The target is an acyl carrier protein from Streptosporangiaceae.

Target sequence: MNTAVHPKIAAILRRIGQLPESTEITPGQKLQDDLGIDSLKLIDVVVNVEEELGVVLDDEDIHGFGTVGDIDRYVAGLTGS

Starting antibody Fv, with heavy chain (HC) and light chain (LC) each numbered sequentially: VH: EVQLVQSGPELKKPGASVKVSCKASGYTFTSYGMNWVRQAPGQGLEWMGWINTKTGKPTYADDFKGRFVFSLDTSVSTAYLQISSLKAEDTAVYYCERQKELENWGQGTLVTVSS VL: DIQVTQSPSSLSASVGDRVTITCITSTDVGNYLNWYQQKPGKVPKLLISGASNLKPGVPSRFSGSGSGTDFTLTISSLQPEDVATYYCLQVGSNPRTFGQGTKVEIK

Predicted complex (target, then binder):
């Protein structure tokens, strides 16, 4: 099991959430409550993840993203990681 | 069963254009991106870029920005690679590849550019 | 762009030998590295994903290890049917980057 969040995903979350570069990003963190990623910011996160990692995040699956780990595991599944 | 079936081999003269098709079946086409990979004769694999099948937005690796265009027709679950102003160095096998853990590759399309 | 340096570019070994192939990435890609086998005239075949995840139907003599920047594909006992070119691919960041390949031959 991957215990660290993908570095690119962590960077995107810091940027979209307007968090310091030193902010630790961990799988258990809640997108909205812990990182300030509301539904509008989540759209920006999705677009950036798709562009920087070259994956599709299916619209039907995005609704289930509540934690950092939800995104990280989704991307890992697409890339075999 | 997931299948990616590519169009047949092409023999072209320099300066012509070619359009390679990659027809997908056995899955929801817009749920997974499509990668394009080139292999010149006797050479290694090169990732050319990908197209977001949800949005239709293509992305190209630096060496493929210009004469190479990715496109889709989602009504027939098909991705396309178009190469314009063909050069001899474009002679290669071109693969489409669906991104997913158990990757699926098209059978490859040989494009030969010869005067 | 992430550079991937694969070594050696070719090797020749006897049946039964242990073979190792390495890929080094210029940037930390976590475990986002795949290994492919390509036999002459065939499409590439995914052997290992996520640095170490052996795909169904791939013989157990193949294994992958490493994380971050240093990755190894090992064939514990080379067989005649393993004659092929092997490629790594980093899938941690666009643009994705193949190693230049390692041609494996039987001497």
């Amino acid at each position: 099991m991957n215990t660290a969040v993908h570095p690119k995903i962590a960077a995107i979350l810091r940027r979209i959430g307007q968090l310091p570069e030193s902010t630790e990003i961990t799988p258990g963190q809640k997108l909205q409550d812990d990182l300030g990623i509301d539904s509008l910011k989540l759209i920006d996160v999705v677009v950036n993840v798709e562009e920087e990692l070259g994956v599709v995040l299916d619209d039907e699956d995005i609704h289930g993203f509540g934690t950092v780990g939800d995104i990280d595991r989704y991307v890992a599944g697409l890339t075999g990681s | 069963e997931v299948q990616l079936v590519q169009s047949g081999p092409e023999l072209k003269k320099p300066g012509a254009s070619v359009k390679v098709s990659c027809k997908a079946s056995g899955y929801t086409f817009t749920s997974y991106g499509m990668n394009w990979v080139r292999q010149a004769p006797g050479q290694g694999l090169e990732w050319m870029g990908w197209i977001n099948t949800k949005t239709g937005k293509p992305t190209y690796a630096d060496d493929f920005k210009g004469r190479f265009v990715f496109s889709l027709d989602t009504s027939v679950s098909t991705a396309y690679l178009q190469i314009s102003s063909l050069k001899a160095e474009d002679t290669a096998v071109y693969y489409c590849e669906r991104q997913k853990e158990l990757e699926n590759w098209g059978q490859g399309t040989l494009v030969t550019v010869s005067s | 762009d992430i550079q991937v340096t694969q070594s050696p570019s070719s090797l020749s070994a006897s049946v039964g030998d242990r073979v190792t192939i390495t890929c080094i990435t210029s940037t930390d890609v976590g475990n986002y590295l795949n290994w492919y086998q390509q036999k002459p005239g065939k499409v590439p075949k995914l052997l290992i994903s996520g640095a170490s995840n052996l795909k169904p139907g791939v013989p157990s003599r193949f294994s992958g290890s490493g994380s971050g920047t240093d990755f190894t594909l090992t064939i514990s006992s080379l067989q005649p049917e393993d004659v092929a070119t092997y490629y790594c691919l980093q899938v941690g960041s666009n643009p994705r980057t193949f190693g230049q390949g390692t041609k494996v031959e039987i001497k």

All structures and binding outcomes described here are computed predictions, and none has been measured.

In the first trial, introducing HC E101D + LC Y32F + LC G50K is predicted to lower binding sharply. In the starting design, HC E101 makes a main-chain hydrogen bond with target L78 and rests against target G80. LC Y32 lies across target H6, A76, T79 and S81, while LC G50 skims target G80 and S81. The substitutions shorten the acid, remove the tyrosine hydroxyl and put a long cation in place of glycine, all near the target's C-terminus. The variant cannot be placed reliably, and the cost cannot be assigned to any one change. The starting sequence remains the working design.

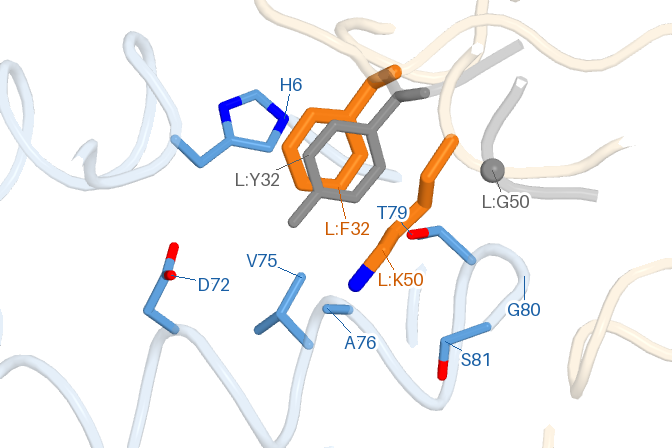
LC Y32F and LC G50K near target H6, T79, G80 and S81, with old side chains gray, new ones orange and target residues blue. Only one of the repeated predictions is pictured each time, with dashes for its possible hydrogen bonds; the discussion ignores those that don't recur across predictions.

With LC Y32Q in place, the target is predicted to be engaged less well than by the working design. Glutamine gives up the ring's broad packing for hydrogen bonds to target T79 and S81. Elsewhere, LC N53 loses its hydrogen bond to the backbone of target G80, and LC S93 leaves target K8. Exposed hydrogen bonds often gain little because they replace bonds to water, and these apparently do not repay what is lost. The tyrosine stays.

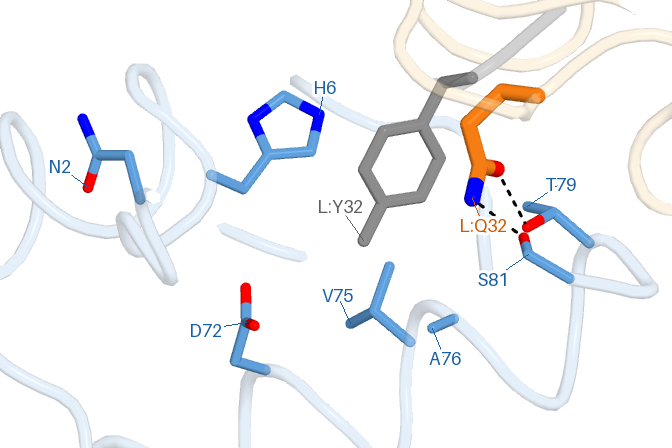
LC Y32Q beside target H6, A76, T79 and S81.

Relative to the working design, HC Q99M + LC Y32N + LC G92N is expected to bind far worse. HC Q99, in CDR-H3, touches target V55, and the backbone of LC G92, in CDR-L3, hydrogen-bonds to target H6. Methionine removes the glutamine's polar tip, while the asparagines replace the ring at LC 32 and add a side chain at LC 92. No dependable complex emerges to show which change matters, and all are discarded.

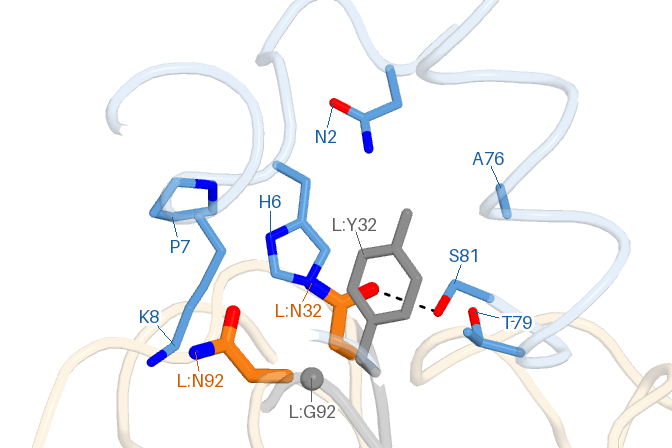
LC Y32N and LC G92N near target H6, P7, T79 and S81.

Carrying LC Y32K + G92L + R96K, the binder is predicted to bind better than the working design. LC K32 exchanges the tyrosine's wide footprint for a hydrogen bond and packing with target S81. LC L92 preserves the backbone hydrogen bond to target H6 and adds packing against H6 and P7, whose rings offer a suitable surface for an aliphatic group. LC 96 remains peripheral, with lysine only grazing target L53 and G54. The leucine's added contact is a plausible source of the gain, but the substitutions are not separated. Together they become the working design.

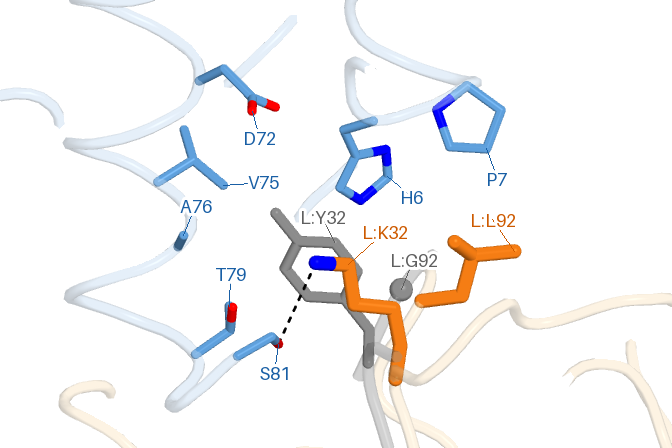
LC Y32K and LC G92L with target H6, P7, T79 and S81.

The next trial, HC E101S + LC K32Y + LC S49H, gives a much worse binder in the prediction. Serine at HC 101 keeps the main-chain bond to target L78 but no longer reaches target G80. The restored LC Y32 packs against target H6 and S81, without the lysine's hydrogen bond. Histidine at framework position LC 49 makes the same contacts with target G80 as serine did. HC Q99 also loses a hydrogen bond to the backbone of target L78, present in the working design. These modest losses suggest a looser hold on the C-terminus, though they hardly explain so large a drop. The set is rejected.

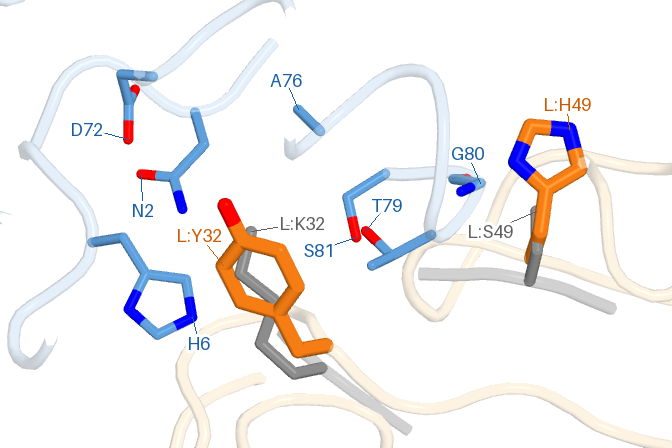
LC K32Y and LC S49H near target H6, T79, G80 and S81.

Introducing LC G50H alone is predicted to weaken binding severely. In the working design, this CDR-L2 glycine forms a main-chain hydrogen bond with target G80. Two glycines can approach closely because neither has a side chain, and an imidazole ring probably prevents that approach, although the variant yields no reliable structure to confirm it. The same reasoning would fit the earlier lysine at this position. Glycine is retained.

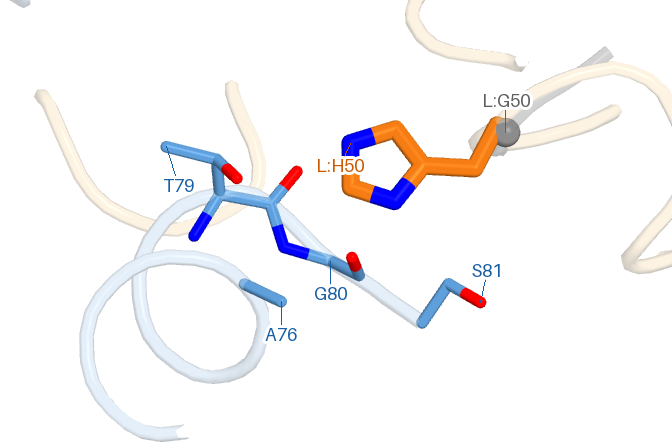
LC G50H beside target T79, G80 and S81.

With LC S93Y in place, predicted engagement of the target is poorer than with the working design. Tyrosine lies against target K8 just as serine does, so its larger surface finds no new partner. Meanwhile the neighboring LC N94 loses its main-chain hydrogen bond with target E52. The ring may be accommodated at the expense of CDR-L3's fit, and serine stays.

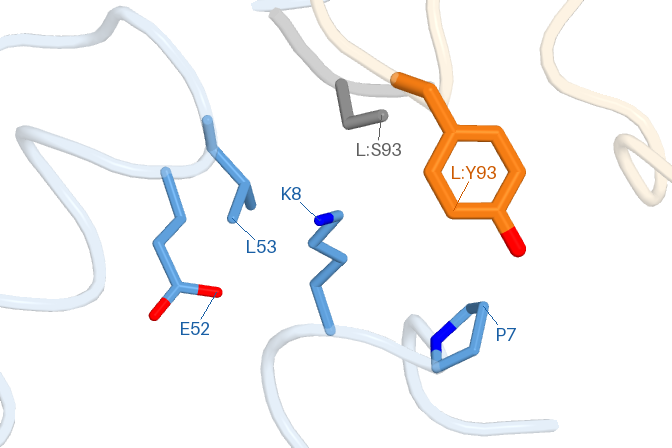
LC S93Y near target P7, K8, E52 and L53.

Relative to the working design, HC K54Y + HC Q99L + LC N94R is predicted to bind much more weakly. HC K54, in CDR-H2, forms salt bridges with target E50 and D59, lies along target V56 and hydrogen-bonds to the backbone of target L57. Tyrosine cannot supply that charge. Leucine at HC 99 could preserve contact with target V55 but has no side-chain donor for the backbone of target L78, and arginine adds bulk at LC 94, beside target E52. The binding mode becomes uncertain, leaving these as candidate explanations, and nothing is carried forward.

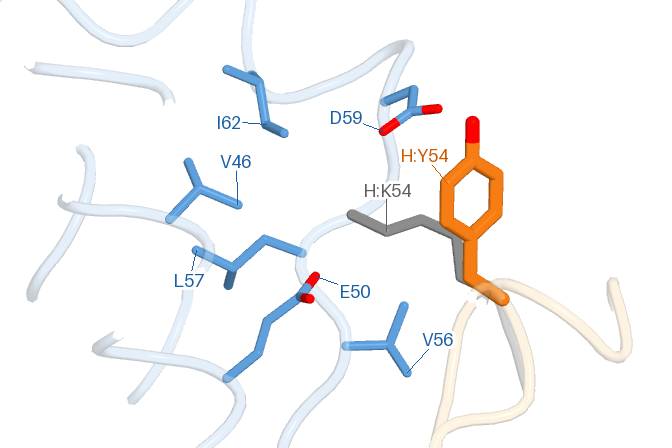
HC K54Y, laid onto the earlier design's pose, among target E50, V56, L57 and D59.

Carrying LC N94D, the binder is expected to bind worse than the working design. The main-chain bond to target E52 disappears, and aspartate makes only glancing contact with target L53 and G54. Its shape is nearly that of asparagine, so the likely difficulty is a negative charge near the target's E50, E51 and E52. The heavy chain also adjusts: HC Q99 moves its hydrogen bond from the backbone of target L78 to that of G54, HC E101 gains a main-chain bond with target G77 but leaves G80, and HC N52 meets target V56. The new contacts do not appear to compensate, and the substitution is dropped.

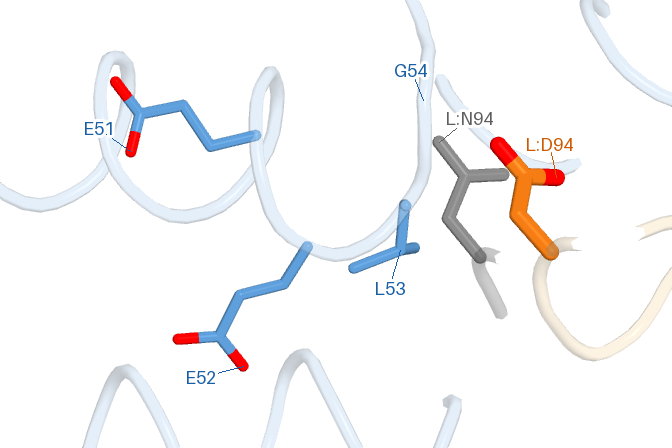
LC N94D beside target E51, E52, L53 and G54.

HC E101D + LC N31T + LC S93L makes a far poorer binder by prediction. Aspartate shortens the side chain at HC 101, which sits against target L78 and G80. Threonine adds branching at LC 31, which scarcely reaches target S81, and leucine enlarges the residue facing target K8. The complex is too uncertain for new contacts to be read. E101D has now appeared in two unfavorable combinations, which raises suspicion without isolating it. The working design is unchanged.

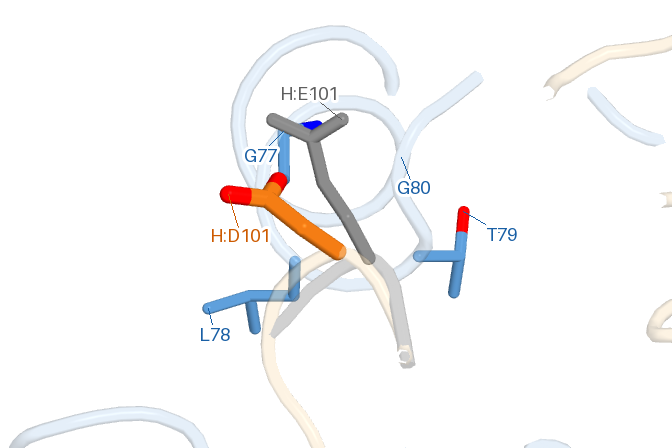
HC E101D near target G77, L78, T79 and G80.

Introducing HC K54R + HC E101D + LC N94D is predicted to reduce binding greatly. Arginine preserves the positive charge between target E50 and D59, but its broad, flat guanidinium has a different hydrogen-bonding geometry from lysine's compact amine. It arrives with N94D, already unfavorable alone, and with the shortened acid beside target L78. No trustworthy arrangement is obtained, so the rejected combination says little about arginine itself.

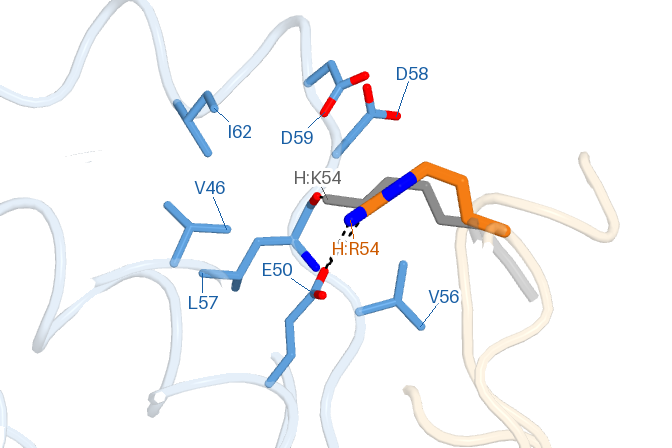
HC K54R among target E50, V56, L57 and D59.

With HC N52K + HC K54R + LC K96N in place, the target is predicted to be engaged far less well. HC N52 normally hydrogen-bonds to target E50, which also pairs with HC K54. Both heavy-chain substitutions enlarge residues around that carboxylate, while LC K96N removes a charge that lies only loosely near target L53 and G54. Crowding is possible, but the model settles on no credible complex to show it. Extra positive charge at an acidic patch is evidently no guarantee of improvement, and the working design stands.

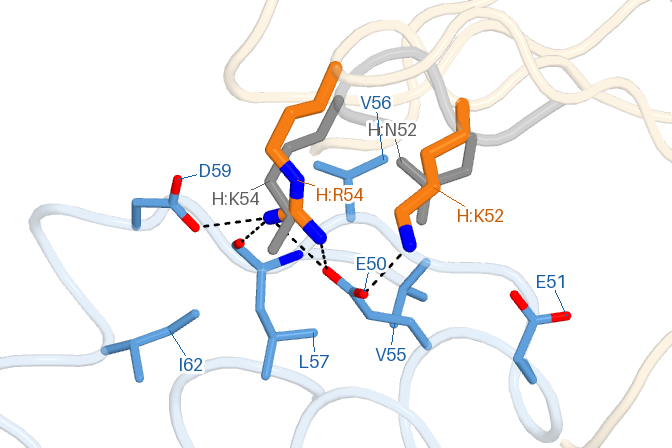
HC N52K and HC K54R near target E50, E51, V56 and D59.

Relative to the working design, LC N94L is predicted to bind better. The main-chain hydrogen bond with target E52 gives way to packing against target E52, L53 and G54, where a helix ends and turns into a loop. Elsewhere, LC N34 gains a hydrogen bond to the backbone of target T79. HC E101 shifts its main-chain bond from target L78 to G77 and leaves G80, and HC Q99 releases target L78. Similar heavy-chain adjustments accompanied N94D, so the benefit more plausibly comes from a neutral, branched side chain fitting this turn, perhaps helped by the LC N34 bond. The leucine joins the working design.

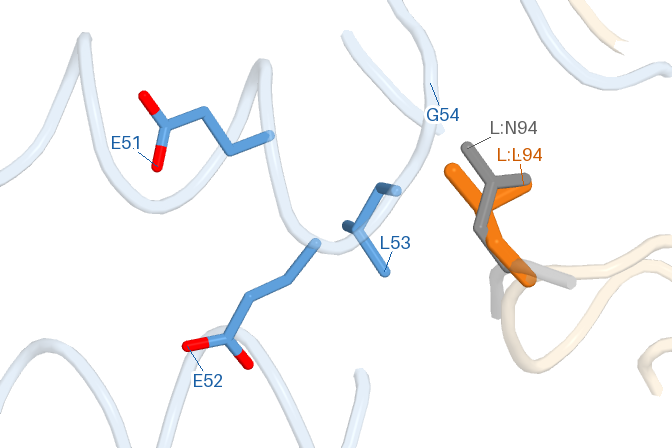
LC N94L against target E52, L53 and G54.

Carrying HC K54F, the binder is predicted to bind far worse than the working design. Phenylalanine only brushes target V56 and D59. The salt bridges to target E50 and D59 and the hydrogen bond to the backbone of target L57 vanish, and HC N52 loses its bond to target E50 as well. This isolated substitution suggests that the lysine organizes a polar network that a hydrophobic ring cannot sustain, consistent with the earlier tyrosine combination. Lysine is kept.

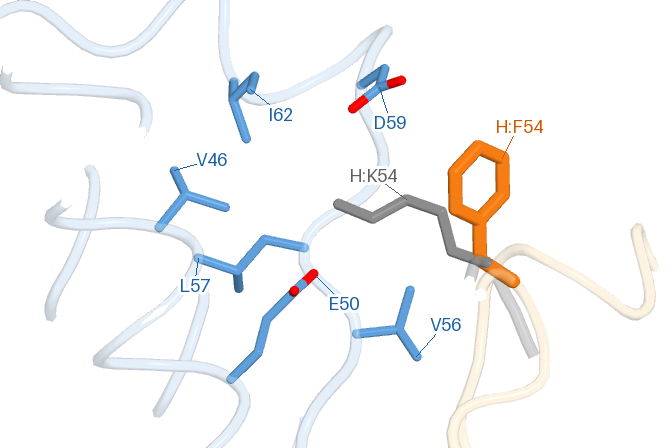
HC K54F among target E50, V56, L57 and D59.

LC L94F gives a much weaker binder in the model. The main-chain bond to target E52 returns, but the leucine's packing across target E52, L53 and G54 is lost. HC E101 moves from target G77 back to L78 and G80, and HC K54 gains packing with target D59. The resulting contacts resemble those seen with asparagine and do not fully account for the size of the decline. Most likely the rigid ring fits the turn poorly, so hydrophobicity alone is insufficient. Leucine remains.

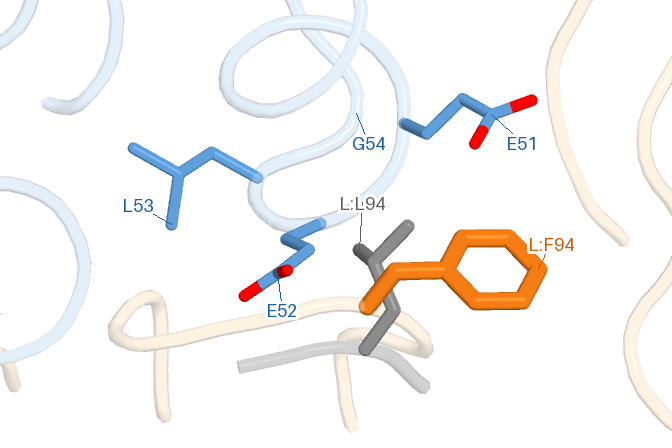
LC L94F beside target E51, E52, L53 and G54.

The best design overall carries LC Y32K + G92L + N94L + R96K on an unchanged heavy chain. It is predicted to bind better than the starting design, with a confidently modelled interface.

Final sequence: VH: EVQLVQSGPELKKPGASVKVSCKASGYTFTSYGMNWVRQAPGQGLEWMGWINTKTGKPTYADDFKGRFVFSLDTSVSTAYLQISSLKAEDTAVYYCERQKELENWGQGTLVTVSS VL: DIQVTQSPSSLSASVGDRVTITCITSTDVGNKLNWYQQKPGKVPKLLISGASNLKPGVPSRFSGSGSGTDFTLTISSLQPEDVATYYCLQVLSLPKTFGQGTKVEIK

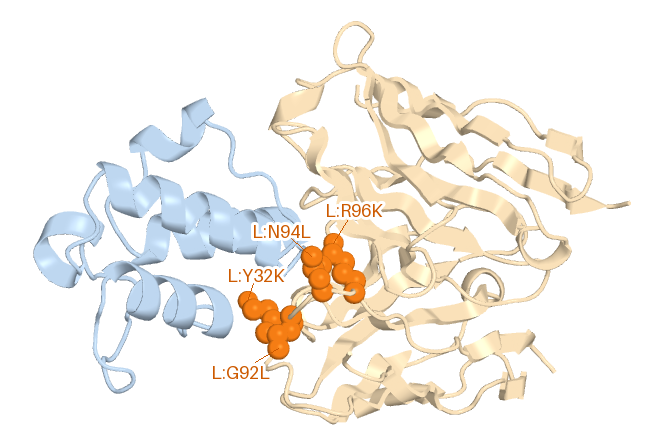
The whole final complex, with the target pale blue, the binder pale orange and side chains that differ from the start as orange spheres.

Against this target, the predictions favor precisely placed polar groups on the acidic face. Lysine at HC 54 bridges target E50 and D59, supported by HC N52 at target E50, HC K57 at target E51 and HC S31 at target D58. HC W50 packs across target E50, G54 and V55, and HC Y32 covers target L78. These last four positions were never varied, so their importance is inferred from contacts alone.

In CDR-L3, the predictions favor medium-sized aliphatic side chains: leucine at LC 94 against target E52 to G54 and, as part of a combination with lysines at LC 32 and 96, leucine at LC 92 against target H6 and P7. The target's C-terminal backbone is held by hydrogen bonds from HC E101 and LC N34, S49 and G50, with glycine at LC 50 apparently allowing the close approach.

The predictions argue against aromatic rings at HC 54 and LC 50, 93 and 94, against an acid at LC 94, and against exchanging the starting tyrosine at LC 32 for glutamine alone. Shortening HC E101 fares poorly too, though it is only tried in combinations. Across these trials, a side chain's fit appears to be a better guide to predicted binding than added bulk or an extra hydrogen bond.